# Nanobody variants against a DUF2132 domain-containing protein

Target, a DUF2132 domain-containing protein: MQADEPTATPHTLLAMPDSSAPAQRPQQARNPLHGLTLEAIVTQLADFYGWDDLGQRIPVRCFTHEPSVGSSLKFLRKTPWAREKVESLYLFMLRDQKRQDF

Starting nanobody (VHH): QLQLVETGGGLVKPGGSLRLSCVVSGFKLSNYNMAWVRQAPGKELEWVSTIGTVLGRTYYEDSVRGRFTISTDNAKNTLYLQMSSLKPEDTAVYYCARAGPGRPRIPDENGPWGQGTQVTVSS

In silico complex, binder last:
């Protein structure tokens, strides 16, 4: 597993895929998402930020229009780019909580 | 238009109880983490309690934990603070507020704000 630069690439609609990352494979020695369901991730994010702030950070319809955990799961399970943003925000939230002693 | 209306304050003796209400209009309470804050005379705003929107988890400042209970009724768009075992140091104007983005202990400084409700705990 290598040392290829972690291109935890922010997803944008205009961003080109990183086609130069041929040997990715993600066995991580410490995966902070290990053992977490998408449901747990979304639930914790929405509880930490509230739906309005969450929808401002990740502007997808499941967060901005009648949000709920259930409707969010339905959308995110079929929308990989949005799921990646959600998982990245979750990792950010974990670092931020540590700093704020929350 | 966004509006918060706090009620339920009053004069009470030490050891007494009060229940504060905050009726919200112009936005859905269930979309925001909500907080109670208070301001004693001559002092800065102090965070009291927050309730999370999805899990309903509650958070309290150390000095009120075990005495105050925050709750919501989403159907009435209303936030509550049940206060028990009140002490003179709980005397303040109490405000409900949206919690700041990513900061459950800090109210959103951009508001909205209501007029608050006065709680006075005195012998």
């Amino acid at each position: 597993m290598q040392a290829d630069e972690p291109t935890a690439t922010p997803h944008t609609l205009l961003a080109m895929p990183d086609s130069s990352a041929p040997a990715q494979r993600p066995q991580q020695a410490r995966n902070p998402l290990h053992g977490l369901t998408l449901e747990a991730i979304v639930t914790q994010l929405a509880d930490f930020y509230g739906w309005d702030d969450l929808g401002q950070r990740i502007p997808v319809r499941c967060f901005t229009h009648e949000p709920s955990v259930g409707s969010s799961l339905k959308f995110l399970r079929k929308t990989p780019w949005a799921r990646e943003k959600v998982e990245s925000l979750y990792l950010f939230m974990l670092r931020d909580q540590k700093r704020q002693d929350f | 238009q966004l509006q918060l209306v706090e009620t339920g304050g009053g004069l009470v003796k030490p050891g007494g109880s009060l229940r504060l209400s905050c009726v919200v209009s112009g936005f859905k309470l269930s979309n925001y983490n909500m907080a109670w804050v208070r301001q004693a005379p001559g002092k800065e705003l102090e965070w009291v309690s927050t309730i999370g929107t999805v899990l309903g988890r509650t958070y309290y400042e150390d000095s009120v934990r075990g005495r105050f209970t925050i709750s919501t009724d989403n159907a009435k768009n209303t936030l509550y603070l049940q206060m028990s075992s009140l002490k003179p140091e709980d005397t303040a104007v109490y405000y409900c507020a949206r919690a700041g983005p990513g900061r459950p202990r800090i109210p959103d400084e951009n508001g909205p704000w209501g007029q608050g409700t006065q709680v006075t705990v005195s012998s």

The site was a mostly helical stretch of the target from Thr43 to Asp53, together with its terminal Phe102. The nanobody's CDR1 loop lay against target Trp51 and Asp52, CDR2 against target Thr43, Ala46 and Asp47, and CDR3 against target Asp53 and Phe102.

All structures and binding effects were computed, not measured. Numbering runs sequentially along each chain and follows no antibody scheme. Residues belong to the nanobody unless assigned to the target, and the starting design served as the first lead.

## Trial 1

Gly52 to Tyr and Leu55 to Phe both fell in CDR2. Gly52 had grazed target Asp47, while Leu55 had rested on target Thr43 and Asp47, hydrogen-bonding to the latter through its backbone.

In the predictions, the double mutant looked like a step backward. It had no reliable pose, possibly because two aromatic rings crowded the loop.

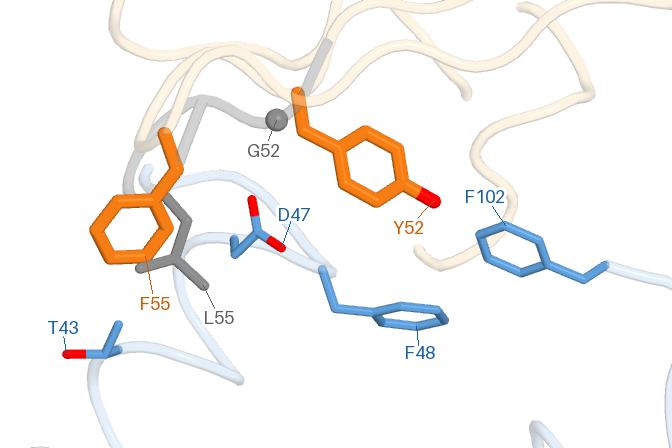
Gly52 to Tyr and Leu55 to Phe, with old side chains gray, new ones orange, and target Thr43, Asp47, Phe48 and Phe102 blue. Here and below, any dashes link polar atoms that lie close in one sampled model; the description keeps to bonds found in a majority of the models.

## Trial 2

Tyr32 to Arg in CDR1 came with Gly56 to Ala in CDR2. Tyr32 had packed against and hydrogen-bonded to target Asp52, and Gly56 had only brushed target Asp47.

According to the structural model, the pair increased binding, and both mutations entered the current lead. Arg32 kept the packing without the hydrogen bond. The backbones of Ala56 and Thr53 now bonded to target Asp47, Thr53 also to the backbone of target Ala46, and the Gly102 backbone to target Gln100. Better seating of CDR2 may explain the gain, though neither mutation was tested alone.

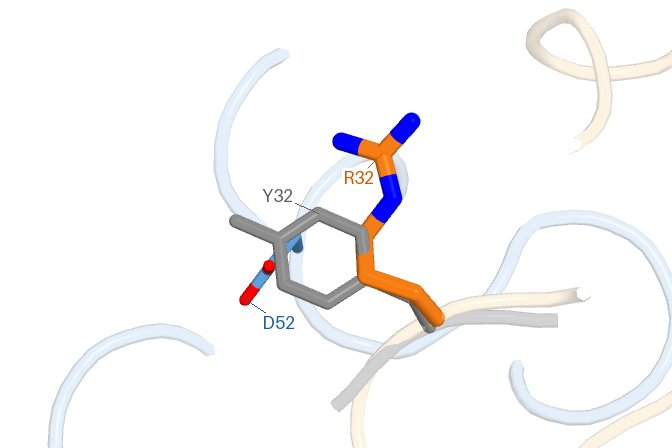
Tyr32 to Arg beside target Asp52.

## Trial 3

Thr53 to Ala and Val54 to Gly shortened neighboring CDR2 side chains. Both backbones had bonded to target Asp47. Thr53 had also bonded to the backbone of target Ala46, and Val54 had covered target Thr43, Ala46 and Trp51.

The predicted effect on binding was strongly unfavorable. No dependable pose emerged. Losing both sets of side-chain contacts may have been too costly in this particular loop sequence.

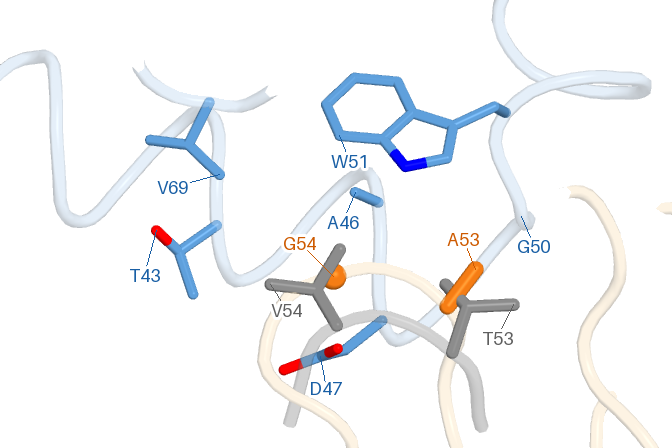
Thr53 to Ala and Val54 to Gly near target Thr43, Ala46, Asp47 and Trp51.

## Trial 4

Asn31 to Lys in CDR1 was paired with Gly102 to Ser in CDR3. Asn31 had made backbone-to-backbone hydrogen bonds with target Trp51 and Asp52 and leaned on the tryptophan. The Gly102 backbone had bonded to target Gln100.

As modelled, this mutant looked like a long step backward. It could not be placed with confidence. Both positions had bound through the main chain, whose geometry the new side chains may have disturbed.

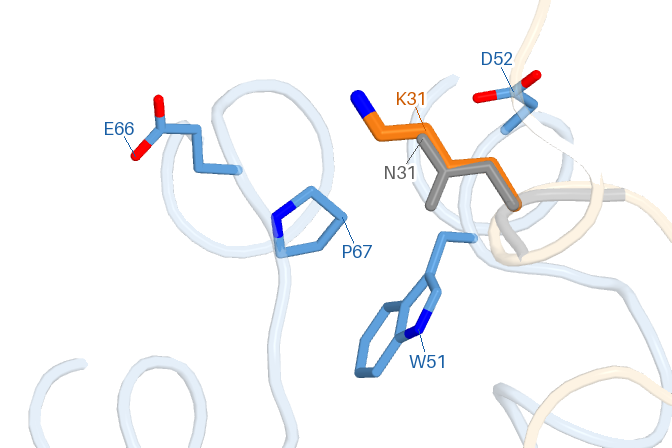
Asn31 to Lys, laid onto the earlier design's pose, near target Trp51, Asp52, Glu66 and Pro67.

## Trial 5

Thr53 to Gln came with Pro104 to Met in CDR3. Thr53 had hydrogen-bonded to target Ala46 and Asp47, and Pro104 had sat against target Phe48 and Phe102.

In the structural model, the pair left binding about the same, and the current lead stayed. Gln53 only skimmed target Asp47. Met104 kept the contact with target Phe48 and added a backbone bond to target Gln100, so gains and losses may have cancelled.

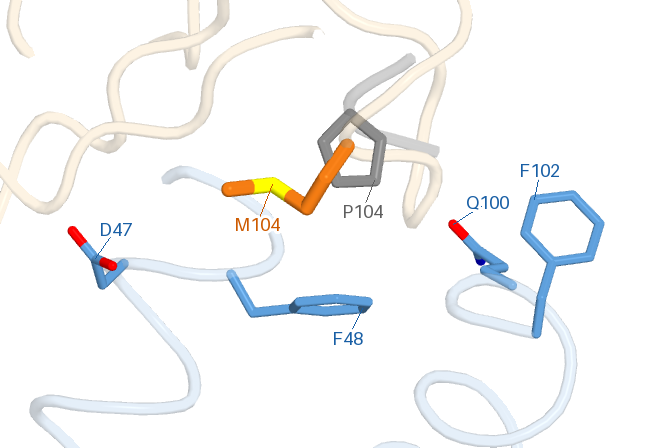
Pro104 to Met near target Phe48, Gln100 and Phe102.

## Trial 6

This trial combined Val54 to Ile, Gly102 to Leu and Pro104 to Met. Val54 had touched target Thr43, Ala46, Asp47 and Trp51, Gly102 had bonded to target Gln100, and Pro104 had met target Phe48 and Phe102.

The computed effect on binding was unfavorable, and no trustworthy pose resulted. Since Met104 had been tolerated in trial 5, extra bulk at position 54 or 102 was the likelier cause.

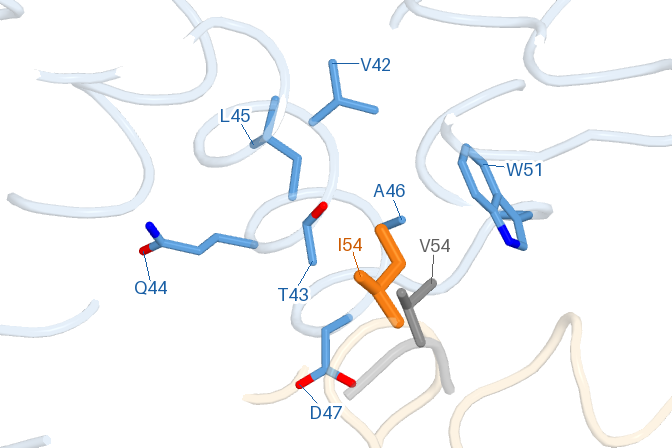
Val54 to Ile, laid onto the earlier design's pose, near target Thr43, Ala46, Asp47 and Trp51.

## Trial 7

Arg32 to Tyr was combined with Tyr59 to Trp in CDR2. Arg32 had lain against target Asp52, and Tyr59 against target Phe102.

The mutant looked like a step backward in predicted binding. Tyr32 regained its hydrogen bond to target Asp52, but Trp59 left target Phe102 and merely grazed target Asp47. Thr53 also lost its bond to target Ala46, suggesting that the cost arose around CDR2.

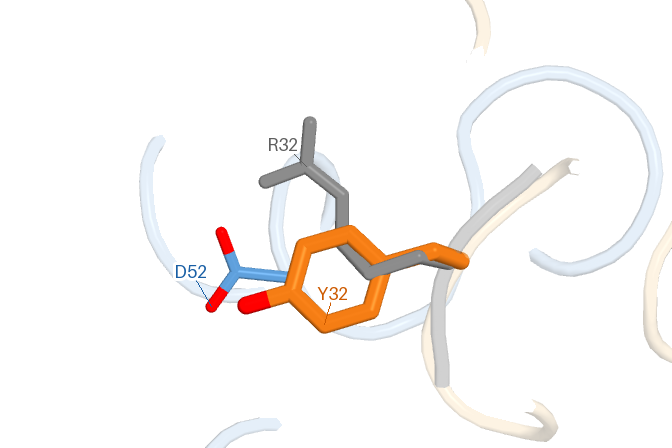
Arg32 to Tyr beside target Asp52.

## Trial 8

Arg57 to Tyr in CDR2 accompanied Arg105 to Gln in CDR3. Both arginines had made only glancing contacts, Arg57 with target Asp47 and Gln97, and Arg105 with target Gln100, Asp101 and Phe102.

According to the model, these mutations decreased binding. The pose was uncertain, and such light contacts explained little, although positive charge near the target's aspartates may have helped.

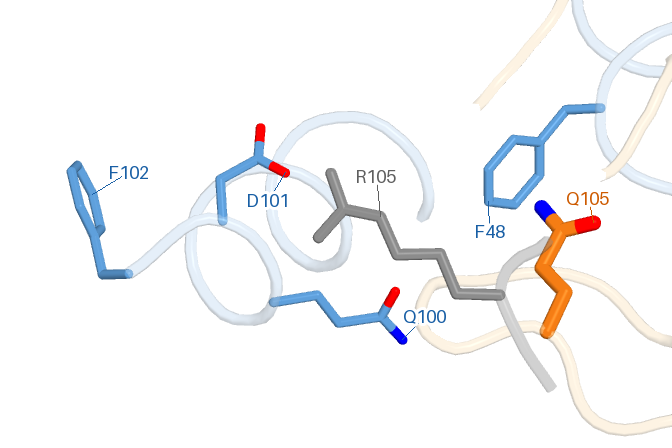
Arg105 to Gln near target Gln100, Asp101 and Phe102.

## Trial 9

The mutations were Asn31 to Ser and Tyr59 to Asp. Asn31 had paired its backbone with target Trp51 and Asp52, and Tyr59 had rested on target Phe102.

The effect on binding was predicted to be unfavorable, with no settled pose. An aspartate would be a poor partner for a phenyl ring on an acidic surface, but the serine could also have contributed.

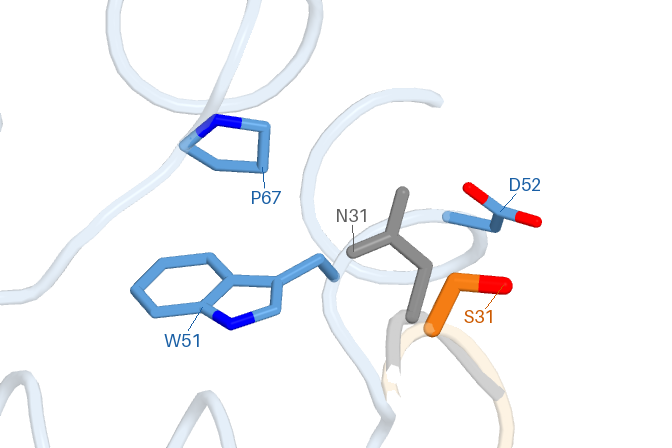
Asn31 to Ser near target Trp51, Asp52 and Pro67.

## Trial 10

Arg32 to Tyr, Thr53 to Ala and Leu55 to Gly were made together. Arg32 had touched target Asp52, Thr53 had bonded to target Ala46 and Asp47, and Leu55 had lain across target Thr43 and Asp47, with a backbone bond to the latter.

In the predictions, the triple mutant looked like a large improvement, and it became the current lead. Tyr32 packed against target Asp52. Ala53 and Gly55 kept their backbone bonds to target Asp47, Arg57 added another, and Val54 traded target Ala46 for target Val69. Glycine permits backbone angles that other residues resist, which may have let CDR2 curl more closely around the target's Asp47 carboxylate.

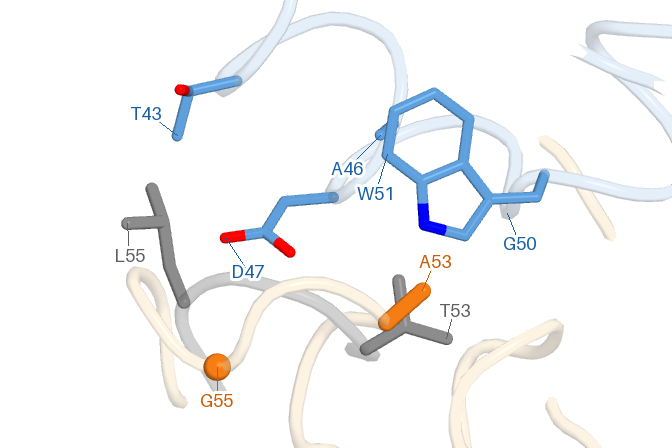
Thr53 to Ala and Leu55 to Gly near target Thr43, Ala46, Asp47 and Trp51.

## Trial 11

Ala53 to Asp came with Arg105 to Gly. The Ala53 backbone had bonded to target Asp47, and in this lead Arg105 had formed a salt bridge with target Asp101.

The modelled effect on binding was strongly unfavorable. No reliable pose remained. Placing a carboxylate beside target Asp47 and removing the salt bridge were both plausible causes.

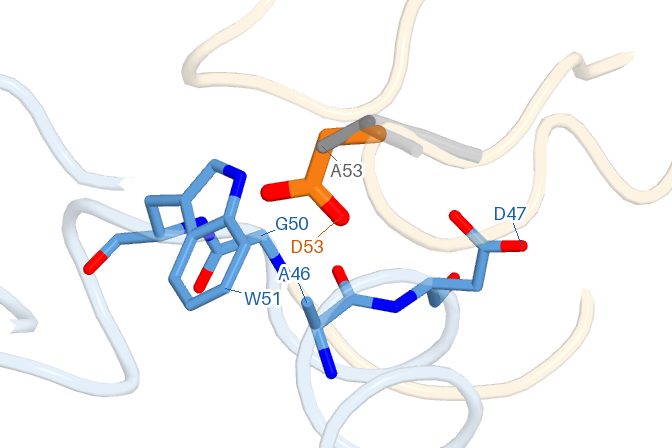
Ala53 to Asp, laid onto the earlier design's pose, near target Ala46, Asp47, Gly50 and Trp51.

## Trial 12

Ala53 to Thr and Gly55 to Leu were joined by Arg103 to Gly in CDR3. Ala53 and Gly55 had made backbone bonds to target Asp47, while Arg103 had scarcely reached target Gln100.

According to the structural model, the set sharply decreased binding. Both backbone bonds survived, Leu55 met target Thr43, and Gly103 made only faint contacts. Trp47 and Tyr59 gained packing with target Phe102, but Asn31 lost its backbone pairing with target Trp51 and Asp52. That pairing may have mattered more than the added contacts.

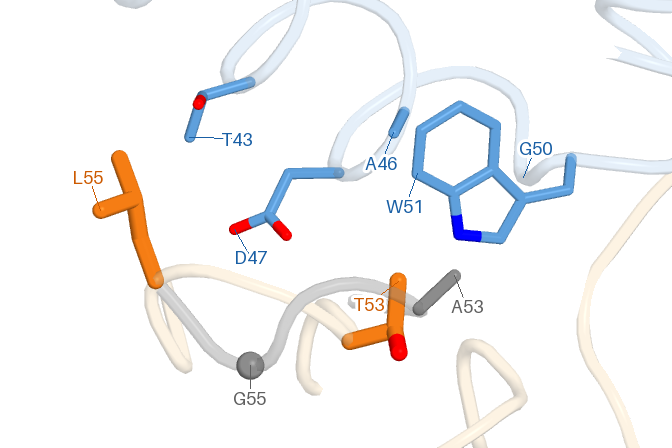
Ala53 to Thr and Gly55 to Leu near target Thr43, Ala46, Asp47 and Trp51.

## Trial 13

Tyr59 to Arg was paired with Pro101 to Phe in CDR3. Tyr59 had lightly touched target Asp47 and Phe48, and Pro101 had sat on target Asp53.

As computed, the mutant looked like a major setback. Arg59 reached target Phe102, and Phe101 covered target Asp53 and Gln56, so the contacts did not explain the loss. Proline's rigidity may have helped shape CDR3.

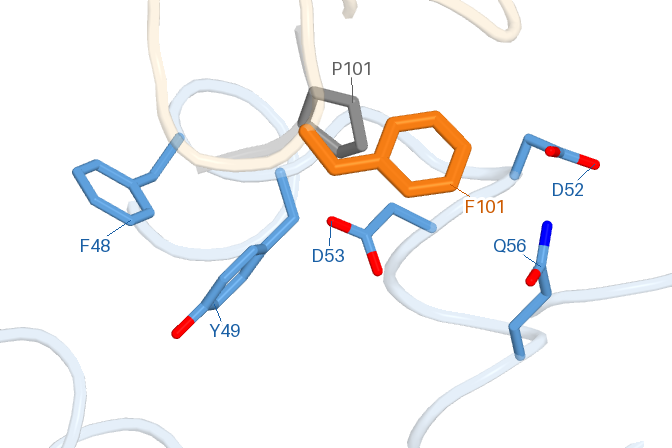
Pro101 to Phe near target Tyr49, Asp53 and Gln56.

## Trial 14

Val54 to Gly came with Gly100 to Lys in CDR3. Val54 had packed against target Thr43, Asp47, Trp51 and Val69, with a backbone bond to the aspartate. Gly100 had made no lasting contact.

The predicted effect on binding was favorable, and both mutations joined the current lead. Gly54 kept the backbone bond, Ala53 switched its own from target Asp47 to target Trp51, and Lys100 found no steady partner. Unlike in trial 3, Gly54 had glycine at position 55 beside it, which may have let the loop settle. Lys100 could also have helped through long-range attraction to the acidic site.

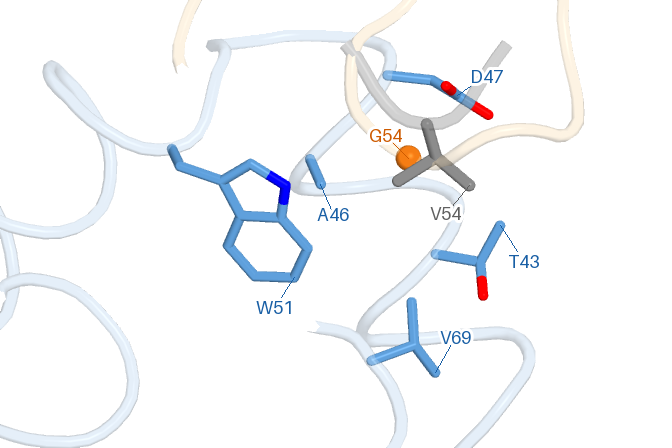
Val54 to Gly near target Thr43, Asp47, Trp51 and Val69.

## Trial 15

Gly54 to Asp and Arg57 to Lys changed two residues whose backbones had bonded to target Asp47. Arg57 had also packed against it.

In the model, the pair greatly decreased binding and left no credible pose. Asp54 probably repelled target Asp47 or restricted the turn, though the lysine's share was unknown.

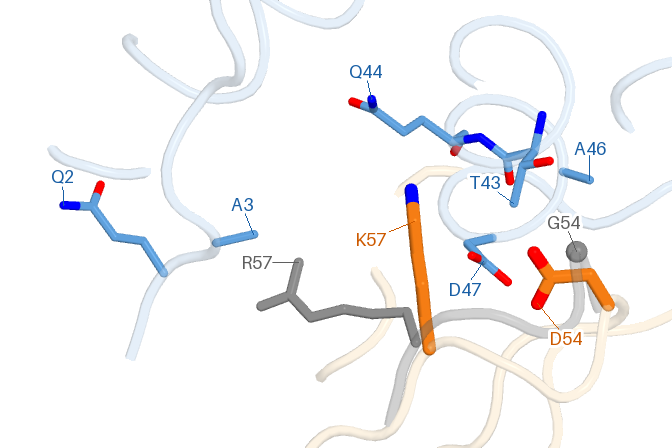
Gly54 to Asp and Arg57 to Lys, laid onto the earlier design's pose, near target Thr43, Gln44, Ala46 and Asp47.

## Trial 16

Ala53 to Val accompanied Gly102 to Phe. The Ala53 backbone had bonded to target Trp51, and the Gly102 backbone to target Gln100 and the backbone of target Phe48.

The computed effect on binding was highly unfavorable. The nanobody could not be placed reliably, perhaps because the larger side chains kept these backbone segments away from the target.

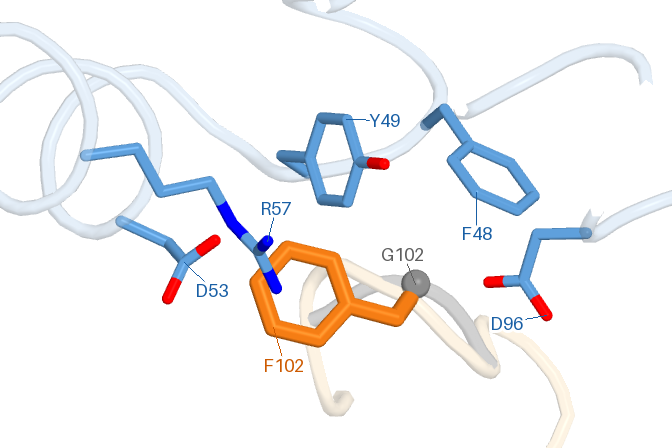
Gly102 to Phe, laid onto the earlier design's pose, near target Phe48, Tyr49, Asp53 and Asp96.

## Trial 17

Asn31 to Asp was combined with Arg105 to Gly. Asn31 had paired with the backbone of target Trp51 and Asp52 and touched target Pro67. Arg105 had no persistent contact in this lead.

The mutant looked like a big step backward in predicted binding, and its pose was unresolved. Both mutations made the nanobody more negative, which likely suited this acidic site poorly.

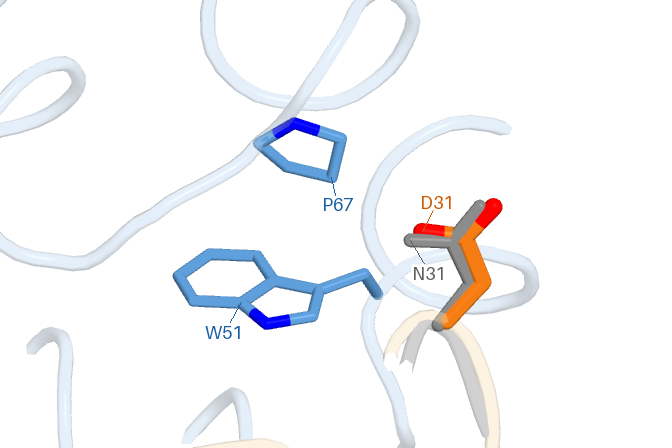
Asn31 to Asp near target Trp51 and Pro67.

## Trial 18

The mutations were Tyr32 to His and Gly54 to Tyr. Tyr32 had packed against and hydrogen-bonded to target Asp52, and the Gly54 backbone had bonded to target Asp47.

According to the structural model, binding fell steeply, with no dependable pose. A ring at position 54 may have disrupted the CDR2 turn, and the shorter histidine may have fallen short of target Asp52.

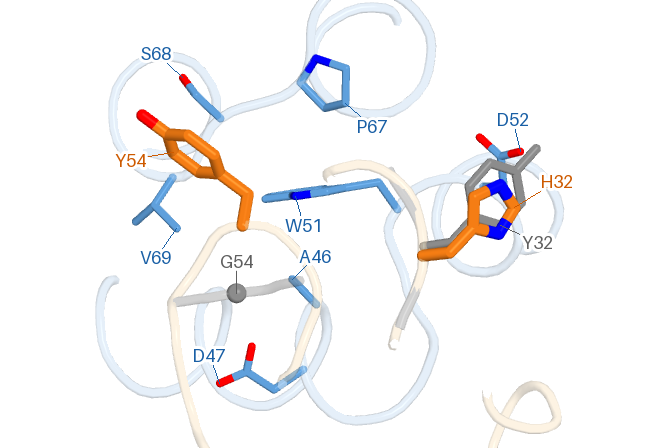
Tyr32 to His and Gly54 to Tyr near target Asp47, Trp51, Asp52 and Val69.

## The best design

The trial 14 variant ranked highest overall: QLQLVETGGGLVKPGGSLRLSCVVSGFKLSNYNMAWVRQAPGKELEWVSTIGAGGARTYYEDSVRGRFTISTDNAKNTLYLQMSSLKPEDTAVYYCARAKPGRPRIPDENGPWGQGTQVTVSS

It differed from the start by Thr53 to Ala, Val54 to Gly, Leu55 to Gly, Gly56 to Ala and Gly100 to Lys. Its predicted binding was far better, and its interface was modelled with confidence.

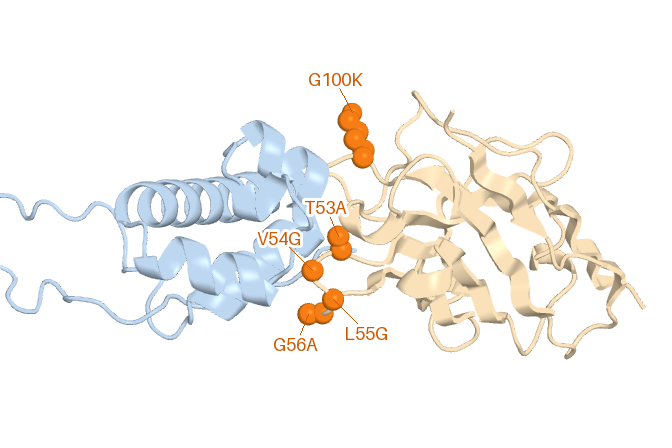
The whole final complex, with the target pale blue, the nanobody pale orange and side chains that differ from the start as orange spheres.

## What the target wants from a binder

The predictions favored an interface carried largely by backbone hydrogen bonds. In CDR2, the small Ala53, Gly54, Gly55 and Ala56 worked as a set, with the backbone of positions 54 to 57 gripping target Asp47. Shrinking positions 53 and 54 was disfavored in the lead that still had Leu55 and Arg32.

In CDR1, they favored Asn31 paired with the backbone of target Trp51 and Asp52, Asn33 bonded to the backbone of target Asp47 and Phe48, and a large polar residue at position 32, tyrosine in the best design, against target Asp52. In CDR3, they favored Pro101 on target Tyr49 and Asp53, Gly102 and Pro104 against target Phe48, and Arg103 in a salt bridge with target Asp96.

Variants that added aspartate, removed Arg57, Arg103 or Arg105, enlarged position 54 or gave position 102 a side chain all had weaker predicted binding. Because every trial combined mutations, these preferences for individual positions remain inferences.